Client: The target is a nuclear transport factor 2 family protein from Methanobrevibacter.

Target sequence: MSNVNLMCEKSFSEADQKIVDRLMELQQALIEGDLDKLDGMILDVDDFINVIGKYQSKSEFISQIRDDTLTYSNFDILNPTVLFDGDNSASLIANIRMSVEINGKELRVISNSVVGFEKIDGKWNICKWEN

Starting minibinder: MSEVDKELLAKLKEFLADLKNGETPSKELVVEVYNLAKKSKLKDSKAMVPLQAGVYNIANAKSSEEMAELVDQNRDALIELAEEVIAELEA

The predicted pose of the binder on its target:
């Protein structure tokens, strides 16, 4: 059974599916702790609201993964909606259920998340993740 | 002890009591705990950081059913964390 799951009865357009797939790639990289992949997928912005409700920069977000102070083990994406704003900007809105470990304490999280994407050189990059 | 930490201690004891009794704490209490926890001298402690995450997520539940689910899934962890923070505040 996969640790990154899409739970949606609707099929997506090809454009929507690219956004959903990109989020699932990010989530897999978080589970694996793949720092190089995370660095390549995420823009250098301060638009992260982590599972604690704290705004973080890209570097702060990645440092928590590097240090093992925050780890992810499971993502379930429920009924995502993808919204485009022109050719190079998109948002994904979903109920996202997660299993996390923070400072050695395992918690279950249910977040009504907004994930922002910006297309640069033909590739969608994460520029926002609000939990 | 600061006024924030005195109030936090009192609200955490209410929160802990609700959890131990198998109850779902009120959303108002959860929000109060979260807001006080962010201002505490212990805001960055090993136990407080995951406690903040738990109460943040519960406070942002979109329905009473989701809130109850989150509390139930995290009850034991939140009890342990609340007990640890209370001990640190009283030290």

Consultant: All structures and binding effects discussed here are predicted, not measured.

Client: If the binder changes only by K to R at position 62 and N to F at position 74, does binding stay the same?

Consultant: No, predicted binding falls sharply. Originally, binder K62 rests against target N112, and binder N74 hydrogen-bonds to the backbone of target R108. The variant has no reliable pose. Phenylalanine cannot make that bond, a plausible cause, though the two mutations are not separated.

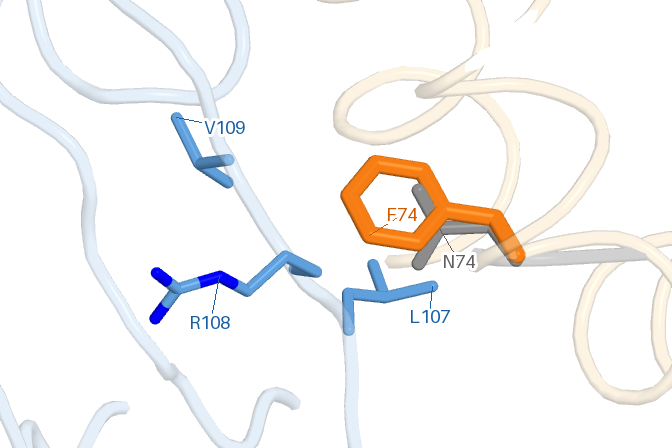
N to F at position 74, overlaid on the earlier pose, with the old side chain gray, the new one orange and target L107, R108 and V109 blue. Here and below, any dashes link polar atoms that lie close in one sampled model; the description keeps to bonds found in a majority of the models.

Client: How does A to L at position 53 affect affinity?

Consultant: Predicted affinity drops steeply. In helix 3, binder A53 touches target I52. Leucine also reaches target V51, I102, L107 and V109, but binder Y34 and Y56 lose their hydrogen bonds to the target backbone. The added bulk probably displaces these neighbours.

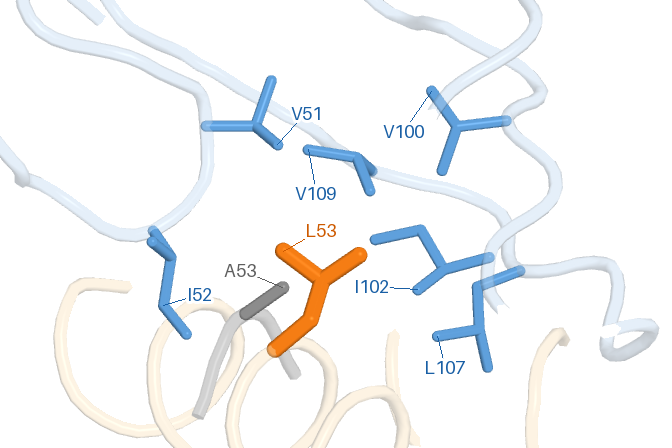
A to L at position 53, among target V51, I52, I102, L107 and V109.

Client: Is P to M at position 50, with N to I at position 57, a gain or a loss?

Consultant: A large predicted loss. Binder P50 sits against target I102 and K105, while binder N57 hydrogen-bonds to the backbone of target I110. The variant docks differently, with methionine on target L83 and I93 and isoleucine on target D85. Either mutation could undermine the original fit.

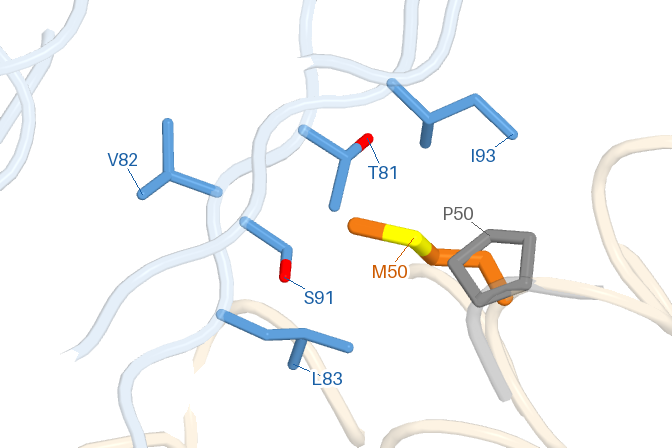
P to M at position 50 near target L83 and I93, with the old binder overlaid on the new pose.

Client: Would binding be unchanged with just E to V at position 80?

Consultant: No, it is predicted to be much weaker. Binder E80, in helix 4, forms a salt bridge with target K105, and the variant cannot be placed with confidence. Valine lacks the charge and suits helices less well, and either could matter.

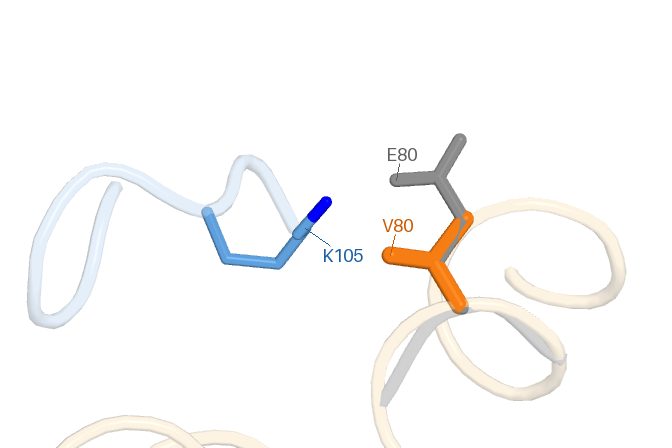
E to V at position 80, overlaid on the earlier pose beside target K105.

Client: What does N to D at position 57 do to affinity?

Consultant: Predicted affinity rises, making this the best design so far. Like asparagine, aspartate lies against target V109 and I110 and hydrogen-bonds to the latter's backbone. A carboxylate may accept that bond more strongly, but the contacts alone do not explain the gain.

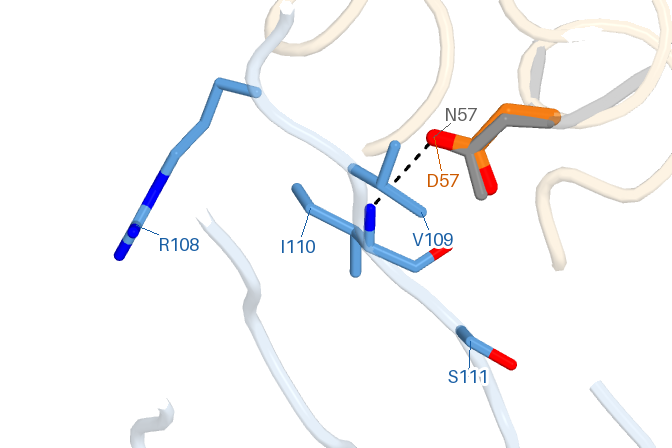
N to D at position 57, beside target V109, I110 and S111.

Client: Does binding gain or lose from K to I at position 62 plus Q to A at position 73?

Consultant: It gains in the prediction, and both mutations carry forward. In a binder loop, isoleucine keeps lysine's contact with target N112. In helix 4, alanine only grazes target R108, which glutamine leaned on. Shedding long, flexible side chains may help, but neither mutation can be credited alone.

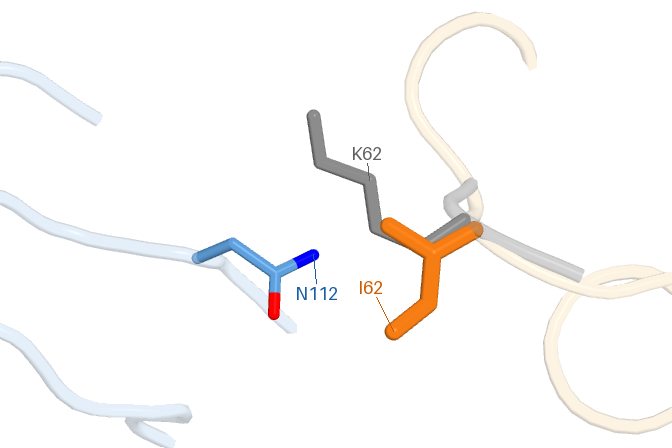
K to I at position 62, beside target N112.

Client: With I to L at position 62 and A to W at position 77, does binding hold steady?

Consultant: No, it is expected to fall greatly. Binder I62 and A77 touch target N112 and K105 respectively, whereas the variant has no dependable pose. Tryptophan may crowd the space between helix 4 and the target strand, although leucine could contribute.

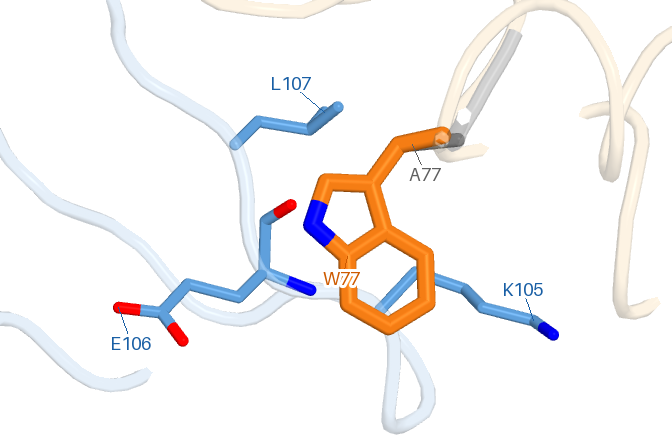
A to W at position 77, near target K105, E106 and L107.

Client: How does affinity respond to V to I at position 49 with A to Y at position 53?

Consultant: Computed affinity decreases. Binder position 49 makes only glancing contact either way. Tyrosine reaches beyond target I52 to V51 and I102, but binder Y56 loses its packing against target V51 and N131, as does binder D57 against target I110. Again, bulk at 53 seems to cost the neighbours.

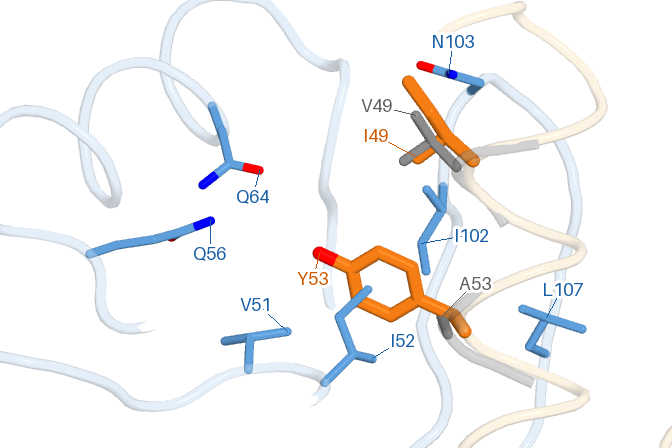
A to Y at position 53 and V to I at position 49, near target V51, I52, I102 and N103.

Client: Would V to K at position 49 and Y to S at position 56 be a gain or a loss?

Consultant: A heavy predicted loss. Binder Y56 covers target V51, I52, G53 and N131 and hydrogen-bonds to that asparagine's backbone. Serine holds no lasting contact, and binder Y34 also loses its bond to target I52. Lysine, like valine, only brushes the target, so the missing ring is the likelier cause.

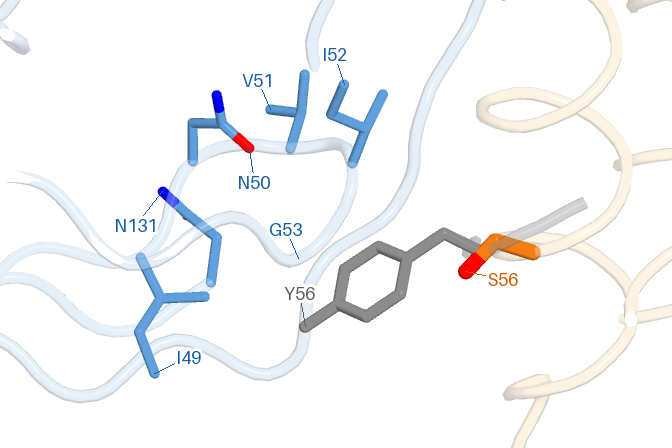
Y to S at position 56, beside target V51, I52, G53 and N131.

Client: If A to K at position 53 and N to F at position 74 are the only differences, is binding the same?

Consultant: No, modelled binding is far weaker, and no trustworthy pose emerges. Lysine puts a long, charged side chain where alanine met the hydrophobic target I52. Phenylalanine replaces an asparagine that touches target L107 and bonds to the backbone of target R108. Both could do harm.

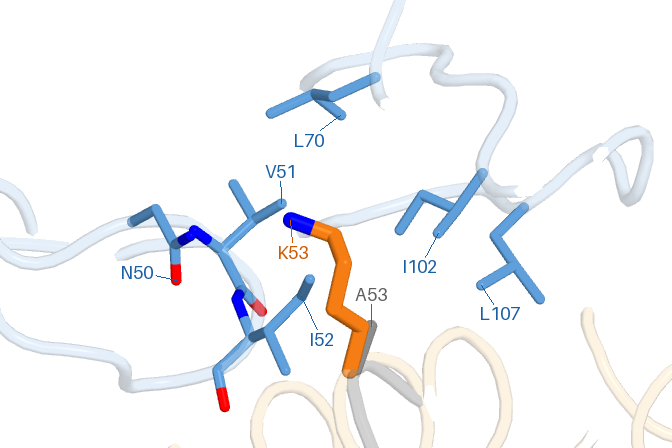
A to K at position 53, overlaid on the earlier pose near target V51, I52, I102 and L107.

Client: What is the effect of V to H at position 49 with P to I at position 50?

Consultant: Predicted affinity declines sharply. Binder V49 is peripheral, while binder P50 fits against target I102 and K105. Proline's compact ring may suit that spot or shape this part of helix 3, but the variant's placement is too uncertain to tell.

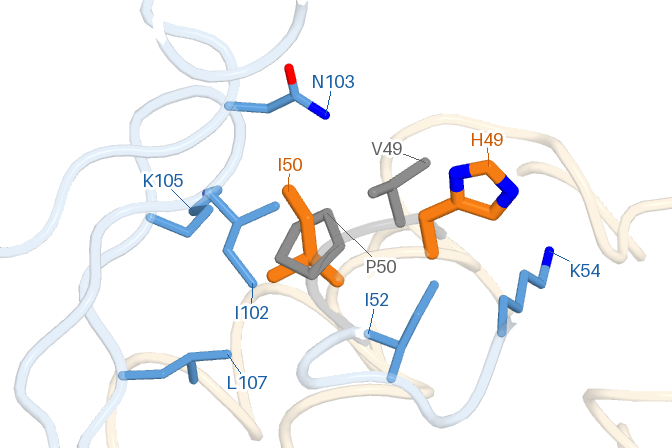
P to I at position 50 and V to H at position 49, near target I52, I102, N103 and K105.

Client: Is S to E at position 45 a gain or a loss?

Consultant: A predicted loss. In a binder loop, S45 skims target N103, whereas E45 hydrogen-bonds to it through its own backbone. Binder V49 and N74 also gain packing, so the contacts do not account for the decline.

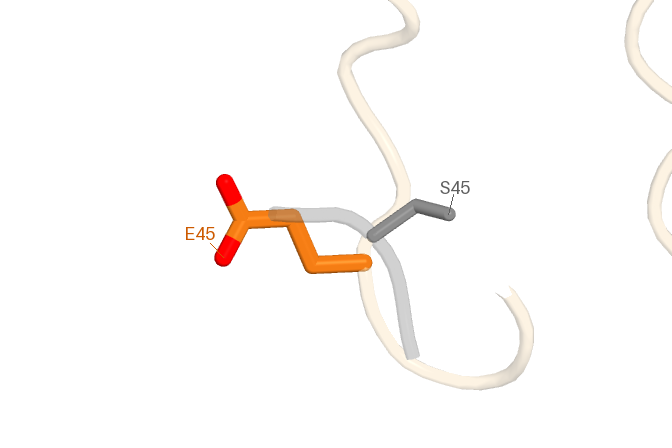
S to E at position 45, with no target residue near enough to show.

Client: Would A to M at position 53 and D to P at position 57 leave binding as it is?

Consultant: No, it is predicted to weaken greatly. Methionine extends from target I52 to V100, I102 and L107, while binder P50, Y56 and I62 each lose packing. Proline keeps aspartate's contact with target V109 but gives up the bond to target I110, and may distort helix 3.

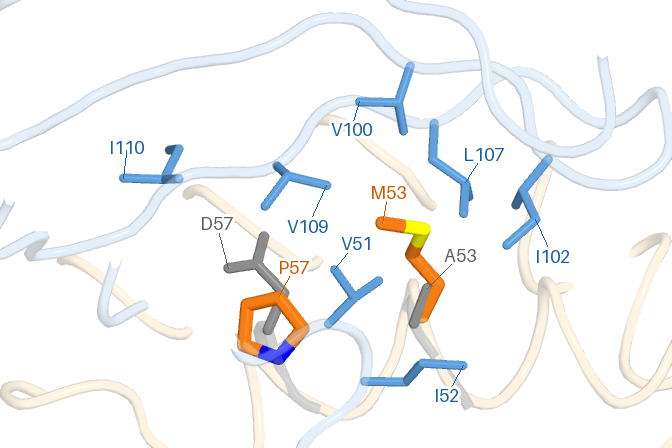
A to M at position 53 and D to P at position 57, near target I52, I102, L107, V109 and I110.

Client: What happens to affinity with K to G at position 41 and L to I at position 70?

Consultant: Predicted affinity increases greatly, and this becomes the best design so far. Binder position 41, in a loop, has no stable target contact before or after. In helix 4, leucine touches target V109 and I110, and isoleucine only I110. These contacts leave the gain unexplained. Glycine might relax the loop, or isoleucine might fit better.

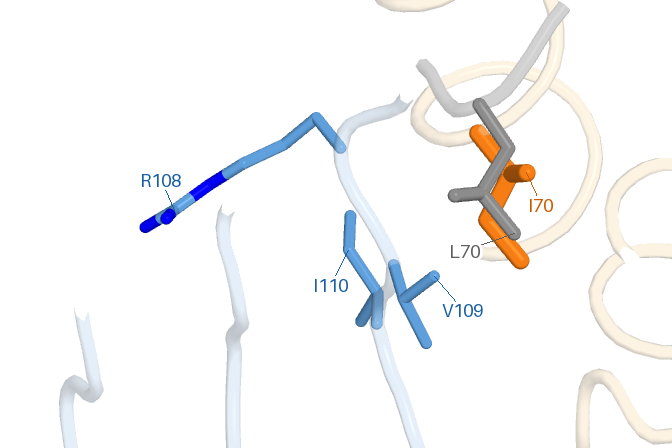
L to I at position 70, beside target R108, V109 and I110.

Client: Do I to L at position 70 and L to Q at position 81 bring a gain or a loss?

Consultant: A large computed loss, without a reliable pose. Restoring leucine opposite target I110 undoes part of the previous variant, while polar glutamine replaces binder L81, which lay against target K105. Lost hydrophobic packing there may matter, but so may the reversal.

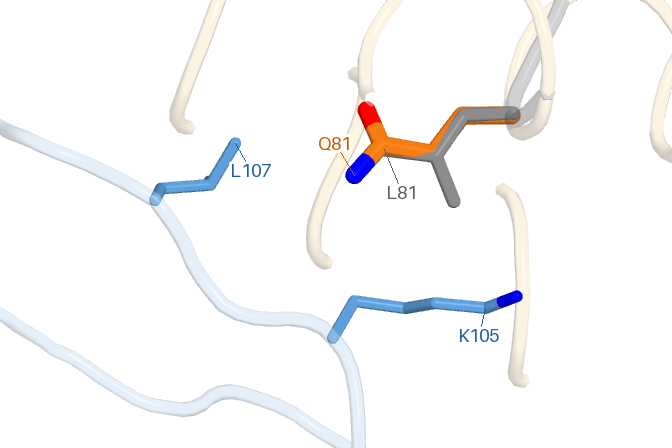
L to Q at position 81, overlaid on the earlier pose near target K105 and L107.

Client: How do P to A at position 50 and E to A at position 66 affect affinity?

Consultant: Expected affinity is much lower. Binder A50 keeps proline's contact with target K105 but loses target I102. Binder E66, in helix 4, hydrogen-bonds to target N95 and N112 and touches target I110, none of which alanine maintains. Either loss could be responsible.

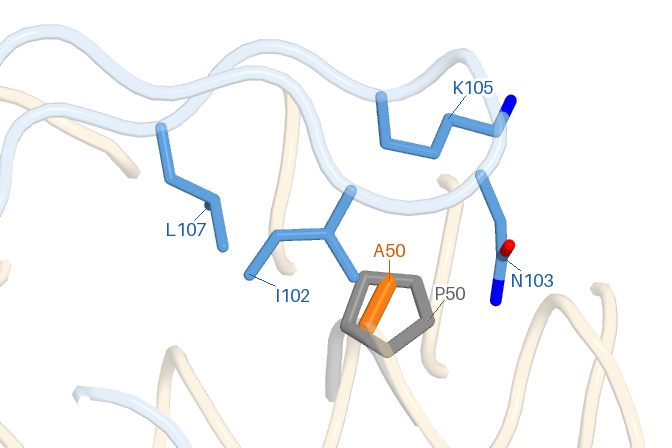
P to A at position 50, near target I102 and K105.

Client: Which design is best overall?

Consultant: The one combining K to G at position 41, N to D at position 57, K to I at position 62, L to I at position 70 and Q to A at position 73. Its predicted binding far exceeds the starting design's, and its interface is modelled with confidence.

Final sequence: MSEVDKELLAKLKEFLADLKNGETPSKELVVEVYNLAKKSGLKDSKAMVPLQAGVYDIANAISSEEMAEIVDANRDALIELAEEVIAELEA

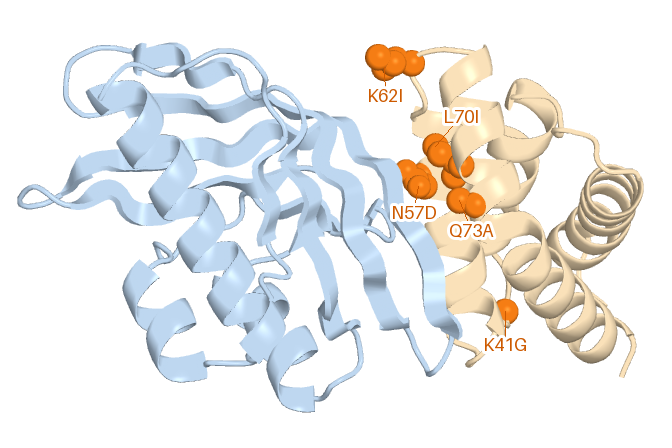
The whole final complex, with the target pale blue, the binder pale orange and side chains that differ from the start as orange spheres.

Client: So what does this target want from a binder?

Consultant: The predictions favor close hydrophobic packing combined with hydrogen bonds to the target's backbone. Around target I52, that means tyrosines at binder positions 34 and 56 and a small alanine at 53, with binder P50 nearby against target I102 and K105.

Along the target strand from L107 to N112, they favor the polar binder residues D57, E66 and N74 for hydrogen bonds, with binder I62, I70 and A73 for packing. Those packing residues, like binder G41, arrive in paired mutations, so their individual worth is uncertain. Acidic side chains meet the target's basic ones: binder E69 pairs with target R97, and in the final design binder E84 takes over from E80 at target K105, which binder L81 also touches.

The predictions argue against enlarging binder A53, placing valine at 80 or placing glutamate at 45. With less certainty, since the mutations come in pairs, they discourage replacing binder P50, Y56, E66, N74 or L81, removing the hydrogen bond at 57, or adding bulk at 77. Extra contacts are no assurance of better predicted binding, especially when they come at the expense of existing hydrogen bonds.